# Designing a helical minibinder against a Micromonospora anti-anti-sigma factor

A lone histidine sits in this binding site, between a patch of nonpolar side chains and a rim rich in arginine. The site is a mostly helical surface of an anti-anti-sigma regulatory factor from Micromonospora, and the binder is a 64-residue miniprotein with two helices. All structures and outcomes here come from computational prediction, so real binding may differ.

Target sequence: MSRMTCEVREGSPVTVVRLHGGLDLSSMRSVHRALDRCLVAQPDALVVDLGDVTVRDRLALSVFAAAARRAAGWPAVPFVLCAPPPEAASWLAESTAGRAVPVRRDVAEAARTAGAPPRPAYGPGWSP

Starting binder: SKREGRLAVERAVEEAFLRSLRTEERIRRRTAGDEAARREGLAALSALMRRINAPLTREWASLL

Folding the sequences together gives this model.
Amino acid sequence: MSRMTCEVREGSPVTVVRLHGGLDLSSMRSVHRALDRCLVAQPDALVVDLGDVTVRDRLALSVFAAAARRAAGWPAVPFVLCAPPPEAASWLAESTAGRAVPVRRDVAEAARTAGAPPRPAYGPGWSP
Amino acid sequence: SKREGRLAVERAVEEAFLRSLRTEERIRRRTAGDEAARREGLAALSALMRRINAPLTREWASLL
Repeated sequence: MSRMTCEVREGSPVTVVRLHGGLDLSSMRSVHRALDRCLVAQPDALVVDLGDVTVRDRLALSVFAAAARRAAGWPAVPFVLCAPPPEAASWLAESTAGRAVPVRRDVAEAARTAGAPPRPAYGPGWSP
Repeated sequence: SKREGRLAVERAVEEAFLRSLRTEERIRRRTAGDEAARREGLAALSALMRRINAPLTREWASLL
């Protein structure tokens, strides 16, 4: 039903994953696999470019909250979304994912922000 | 409120997805070296997730 493709650009200082296609509950798995492969490589930061994504089901934005949880594990990888189309930006602002993950307007800003050293706190309030 | 309910559905979807990732890892380990078995197992997991997500999607729609 949904088609999702992922283009990965490994580079300095960050790895950028550009997603293309429809995001719905059935495509979450392919997005997760692409992000997990990037995280296993332990880049200095991981940026996800949403410029060519059509969000077909807002519930599927949960894949980015799950990815953020993975990225915060030891050793942590800074994780940032960028360039959401206007409708996706609206839905992110209202979603759990948008609260969990920084969202920037473009790759350049995301890369600069991801280079700064804000680390998620690992404290008593974190769930399994 | 409907907003609180929608957030609860979002959490349920995320939780179900996270559990499915652990199941996928188990399938891949158990079917290493057997691509046909892996494909069948992953297809079954996808079908299961559609069944799990269907009531969550219905609940979401009722909260709009």

Every mutation is made in the binder, and each trial is compared with the incumbent, the best design up to that point.

## The nonpolar patch and its polar border

Trial 1 makes V9E/F17Q, and predicted binding is much weaker. In the starting design, Val9 rests against the target's Leu59, while Phe17 lies among the target's Met28, Arg29, His32 and Val63. Both sit on helix 1. The variant has no reliable modelled pose, so its new contacts are unknown. Putting a charge and a polar amide against largely nonpolar surface probably costs both packing and solvation, but the pair does not reveal which mutation matters more.

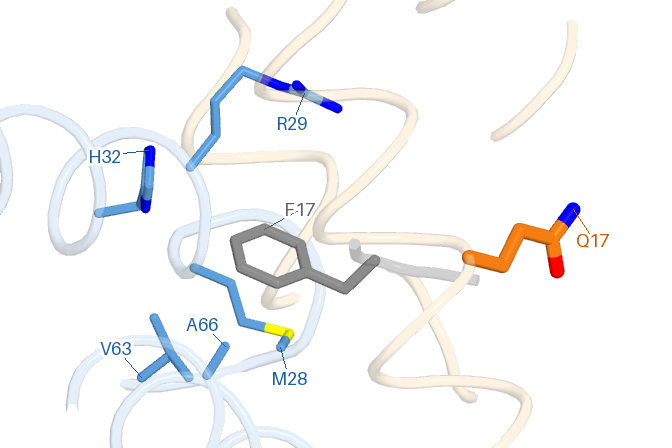
F17Q laid onto the earlier design's pose near the target's Met28, Arg29, His32 and Val63, with the old side chain gray, the new one orange and target residues blue. In every panel, a dashed line is a polar contact in that particular model; only those that persist from model to model count as bonds in the text.

Trial 2 tries F17W alone, and the predicted effect is strongly negative. The model cannot place this binder with confidence either. Tryptophan keeps the aromatic character of Phe17 but adds a second ring, so a reasonable inference is that the space between the target's Met28, His32 and Val63 has a size limit.

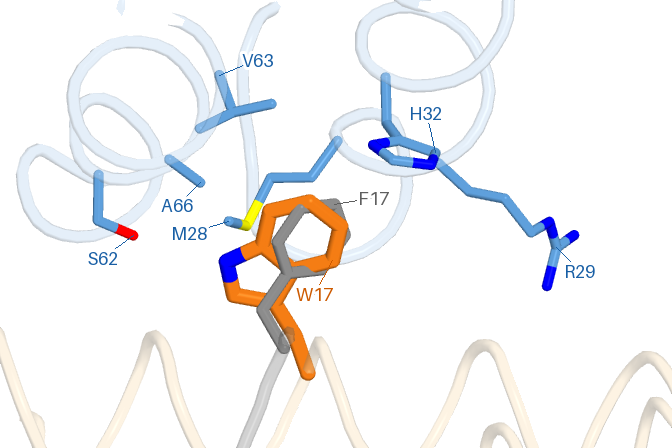
F17W with the target's Met28, Arg29, His32, Ser62, Val63 and Ala66.

With E14R, trial 3 is predicted to bind more weakly. The binder's Glu14 forms a salt bridge with the target's Arg69. Reversing the charge removes that pairing and would bring two positive groups together. Repulsion is a plausible contributor, although there is no dependable pose to confirm it.

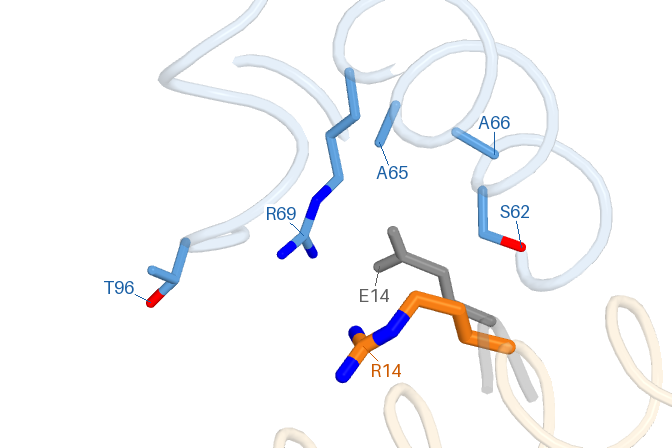
E14R with the target's Ser62, Ala65, Ala66, Arg69 and Thr96.

Trial 4 combines E10G/L21Y and is expected to be a much weaker binder. In the incumbent, Glu10 lies against the target's Ser95 and hydrogen bonds to both the backbone and the side chain of its Thr96. Leu21, three turns along the helix, touches the target's His32. Glycine cannot make those side-chain bonds and tends to destabilize helices, while tyrosine needs more room than leucine. The variant's placement is uncertain, and either mutation could be responsible.

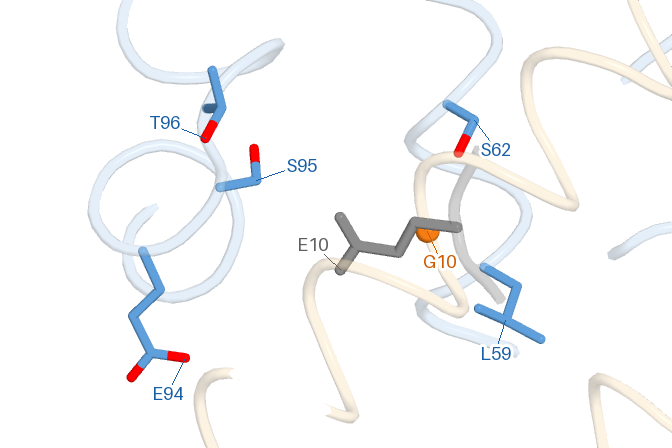
E10G with the target's Leu59, Ser62, Glu94, Ser95 and Thr96.

Trial 5, L21I, leaves predicted binding about the same. Isoleucine contacts the target's His32 just as leucine does. The two are equal in size and both nonpolar, which suggests that this contact is not particular about where the side chain branches. The incumbent keeps Leu21.

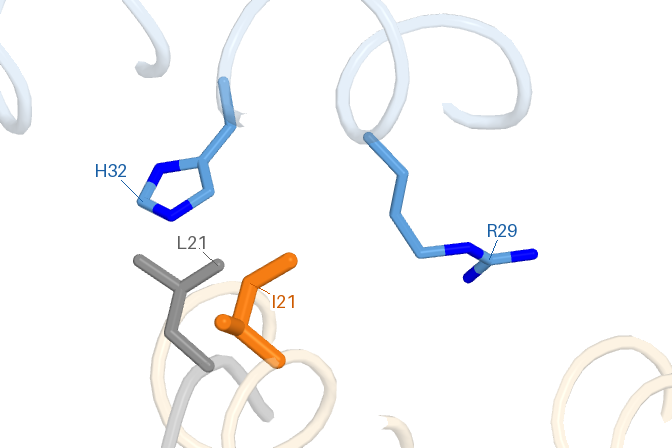
L21I beside the target's Arg29 and His32.

For E10F/E14Y in trial 6, the predicted effect is negative. Two aromatic rings replace the glutamates that bond to the target's Thr96 and Arg69, and no convincing pose emerges. Phenylalanine has no side-chain group to take over the hydrogen bonds, and tyrosine has no charge for a salt bridge. Extra nonpolar surface apparently does not make up for those losses, though the two cannot be judged separately.

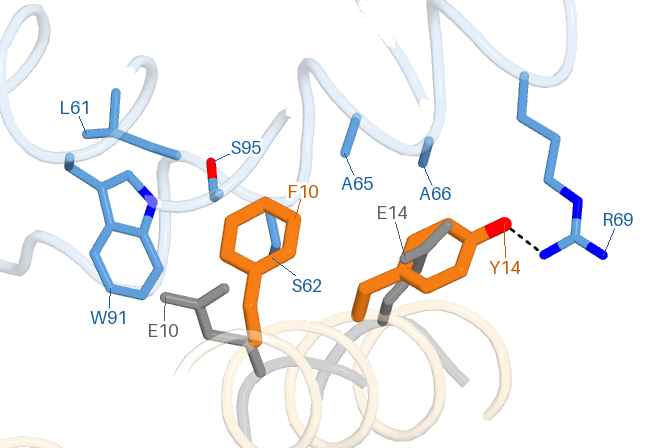
E10F/E14Y with target residues including Ser62, Ala65, Ala66, Arg69 and Ser95.

Trial 7 introduces F17L and is predicted to bind much more tightly. Leucine keeps the contacts with the target's Met28, Arg29 and Val63 but gives up His32. Its neighbours on the binder also adjust: Val13 reaches the target's Met28, Glu14 meets Ala65, and Leu21 meets Arg29, while Glu24 stops packing against that arginine.

One reading is that, in this particular design, a smaller nonpolar side chain lets helix 1 settle more comfortably along the target. Much of the difference appears at other positions, so it pays to look beyond the mutated residue. The F17L variant becomes the incumbent.

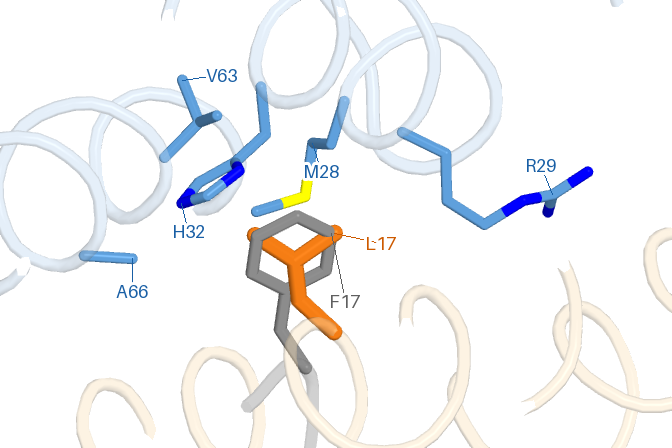
F17L among the target's Met28, Arg29, His32, Val63 and Ala66.

## The charged rim and the second helix

In trial 8, R28D produces no appreciable change in predicted binding. The binder's Arg28, late in helix 1, sits near the like-charged Arg33 of the target. Aspartate removes that potential repulsion but finds no consistent partner, and elsewhere Leu17 picks up the target's His32. Position 28 is probably exposed enough that water screens its charge. Arg28 stays.

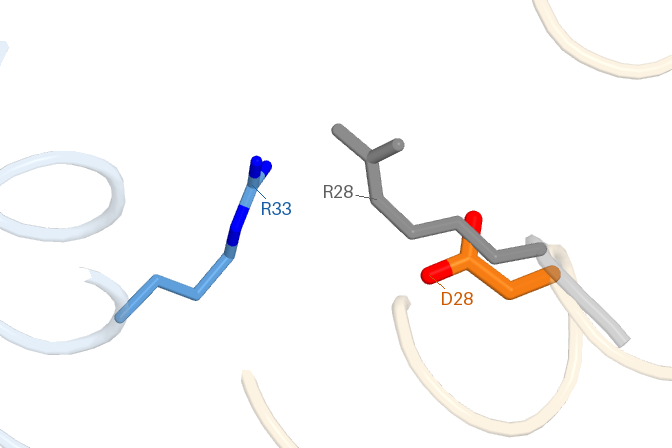
R28D near the target's Arg33.

Trial 9 pairs S20E/T57R, and predicted binding is stronger. Ser20 on helix 1 only grazes the target's Arg29, whereas the longer Glu20 forms a salt bridge with it. On helix 2, Thr57 is only marginally in contact with the target's Leu25, Asp57 and Leu59. The binder's new Arg57 lies against Leu25 and forms a salt bridge with the target's Asp57. Arginine suits such a spot because it carries its charge at the end of a hydrocarbon stem.

Elsewhere the binder's Glu10, Arg11 and Leu17 gain contacts with the target's Ser62, Arg69 and His32, respectively. Val9 loses the target's Leu59, Glu14 loses Ala65, and Glu10 loses its bond to the Thr96 backbone. The new charge pairs are the likely source of the gain, but neither is tested alone. Both mutations are carried forward.

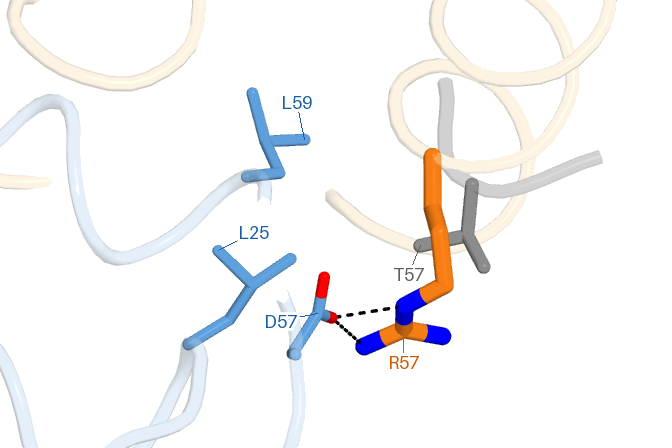
The binder's T57R with the target's Leu25, Asp57 and Leu59.

The L7F/R57W variant of trial 10 is expected to be a far weaker binder. Leu7, early in helix 1, rests on the target's Thr96, and phenylalanine asks for more space there. At binder position 57, tryptophan could in principle cover the target's Leu25, but it cannot form the salt bridge with the target's Asp57. With no trustworthy pose, crowding and the lost charge both remain possible explanations.

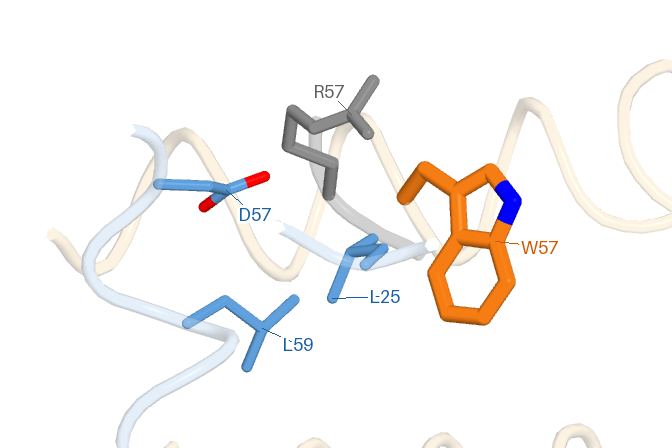
The binder's R57W laid onto the earlier design's pose, beside the target's Leu25, Asp57 and Leu59.

Trial 11 makes W60Y, and the predicted effect is positive. Near the end of helix 2, tyrosine lies against the target's Arg58 and Leu59, the same partners tryptophan has. The differences appear on helix 1, where Val9 regains the target's Leu59 and Glu10 also reaches it, letting go of Ser62. The binder's Arg11 moves away from the target's Arg69, although its Arg6 comes near the target's Arg58.

A smaller ring may leave room for both helices to close around the target's Leu59. That is an inference from the neighbours, since the contacts of position 60 itself do not explain the gain. Tyr60 joins the incumbent.

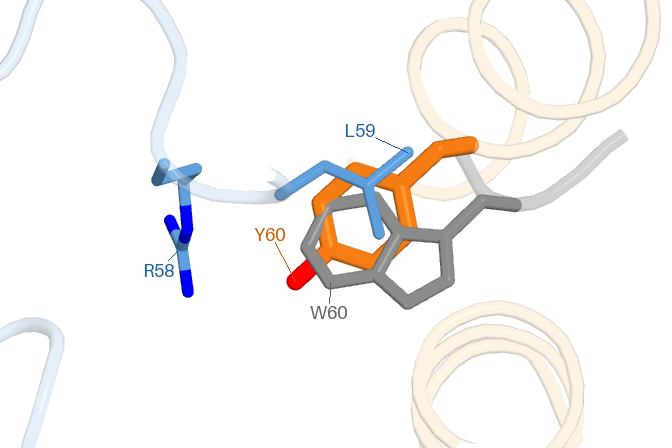
W60Y against the target's Arg58 and Leu59.

With E20P/E24V in trial 12, predicted binding is far weaker. In the current incumbent, Glu20 forms salt bridges with the target's Arg29 and Arg33, and Glu24 also pairs with Arg33. The mutations remove both negative charges, and proline additionally interrupts backbone hydrogen bonding in the middle of helix 1. The model finds no settled arrangement, so damage to the helix cannot be separated from loss of the salt bridges.

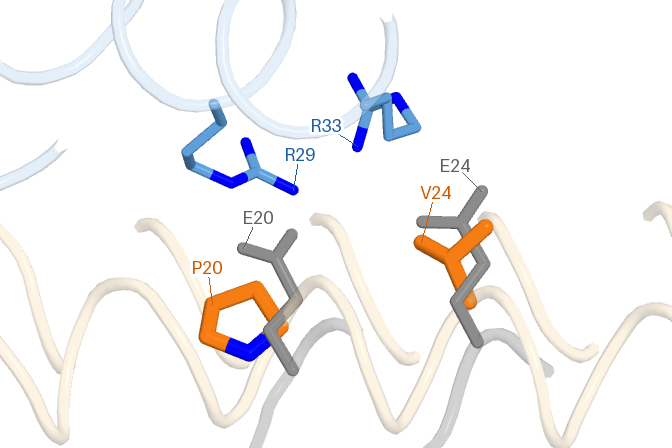
E20P/E24V laid onto the earlier design's pose, facing the target's Arg29 and Arg33.

## Contacts around the target's Thr96, Leu59 and Arg29

Trial 13 is E10D, which is predicted to bind much more weakly. In the incumbent, Glu10 lies against the target's Leu59, Ser95 and Thr96 and again bonds to both the backbone and the side chain of Thr96. Aspartate still touches Thr96, keeps the bond to its backbone and adds a backbone hydrogen bond with the target's Ser62. However, it loses Leu59, Ser95 and the bond to the Thr96 side chain.

The changes spread along the helix. The binder's Glu14 trades its own hydrogen bond to Thr96 for contacts with the target's Ala66 and Arg69, and Leu17 leaves the target's Arg29 while gaining a backbone hydrogen bond with His32. Since the charge is unchanged, glutamate's extra carbon probably supplies necessary reach and packing.

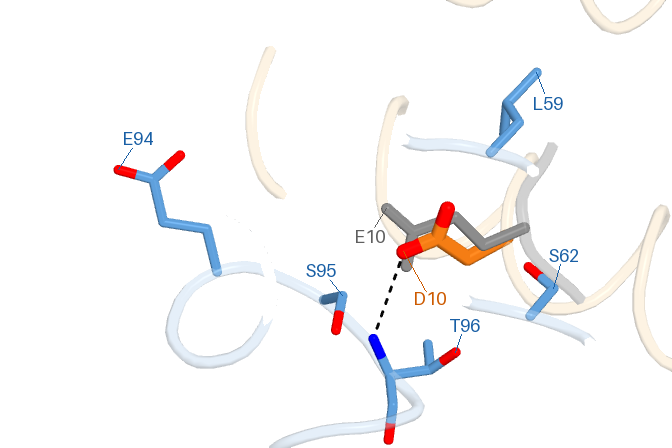
E10D with the target's Leu59, Ser62, Glu94, Ser95 and Thr96.

For trial 14, V9I/L17H, the predicted effect is strongly negative. Val9 touches the target's Leu59, and Leu17 is now surrounded by the target's Met28, Arg29, His32, Val63 and Ala66. Isoleucine adds just one carbon, whereas histidine puts polar nitrogens into a largely nonpolar hollow. Histidine is the likelier cause on chemical grounds, but the variant has no reliable pose and neither mutation is isolated.

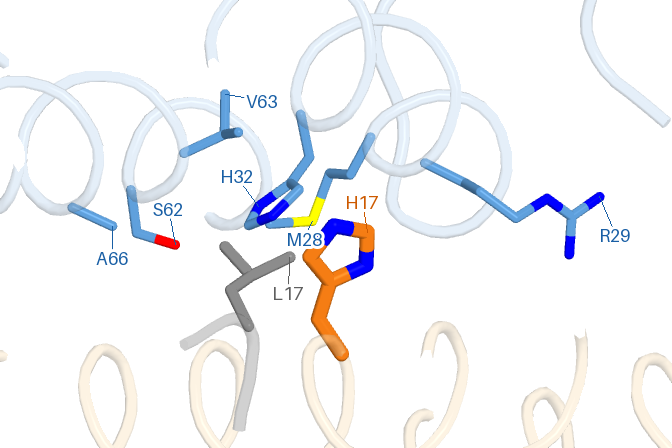
L17H among the target's Met28, Arg29, His32, Ser62, Val63 and Ala66.

Trial 15 brings in E20D/R57F and is expected to be a much weaker binder. Aspartate keeps the charge of Glu20, but it has less reach toward the target's Arg29 and Arg33 and is less favorable in a helix. Phenylalanine at binder position 57 gives up the salt bridge to the target's Asp57. The complex cannot be modelled confidently, so how the loss divides between them is unknown.

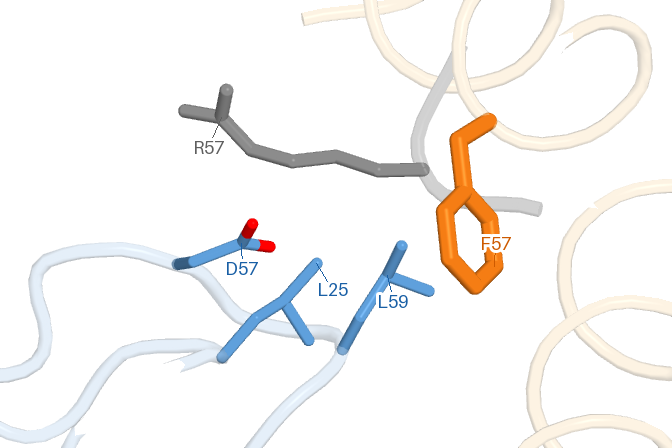
The binder's R57F with the target's Leu25, Asp57 and Leu59.

In trial 16, L17F/Y60F leaves predicted binding essentially unchanged. Phe17 contacts the same target residues as Leu17, and Phe60 keeps the target's Arg58 and Leu59. The binder's Glu24 gains packing and a salt bridge with the target's Arg29, while its Arg28 approaches the target's Arg33. Meanwhile Glu10 stops packing against the target's Leu59 and Thr96, and Val13 loses Met28.

This qualifies trial 7, because phenylalanine at position 17 carries no evident penalty here. The advantage of leucine may depend on the rest of the binder, or Phe60 may offset a cost. The incumbent is retained.

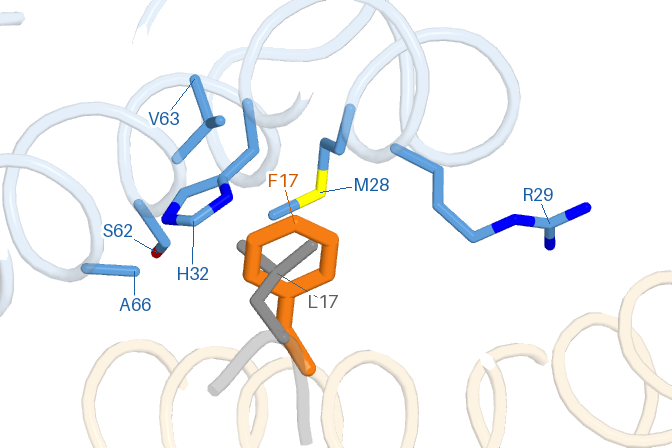
L17F among the target's Met28, Arg29, His32, Ser62, Val63 and Ala66.

## What this target wants from a binder

The best design overall comes from trial 11 and carries F17L/S20E/T57R/W60Y. It has a confidently modelled interface and is predicted to bind much more tightly than the starting design.

Final binder: SKREGRLAVERAVEEALLRELRTEERIRRRTAGDEAARREGLAALSALMRRINAPLRREYASLL

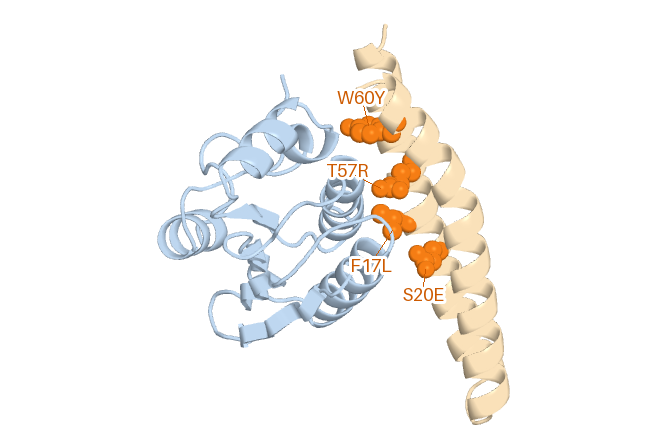
The whole final complex, with the target pale blue, the binder pale orange and side chains that differ from the start shown as orange spheres.

The predictions favor a nonpolar stripe along helix 1, formed by Val9, Val13, Leu17, Leu18 and Leu21. Position 17, over the target's Met28 and Val63, suits leucine, with phenylalanine acceptable in some settings. Position 21 takes leucine or isoleucine. On helix 2, tyrosine is preferred to tryptophan at position 60, against the target's Arg58 and Leu59, and phenylalanine may also serve.

Around that stripe, the predictions favor long charged side chains. Glu10 at the target's Thr96 has the clearest support, and glutamate is preferred to arginine at position 14. Glu20 and Glu24 facing the target's Arg29 and Arg33, and the binder's Arg57 facing the target's Asp57, also fit well, although they are only tested in paired mutations. Arginine and aspartate fare alike at position 28.

The predictions argue against tryptophan at binder position 17, aspartate at 10 and arginine at 14. With less certainty, since the evidence comes from pairs, they also discourage polar residues at 17, aromatic rings in place of the charged contacts, and glycine or proline within helix 1.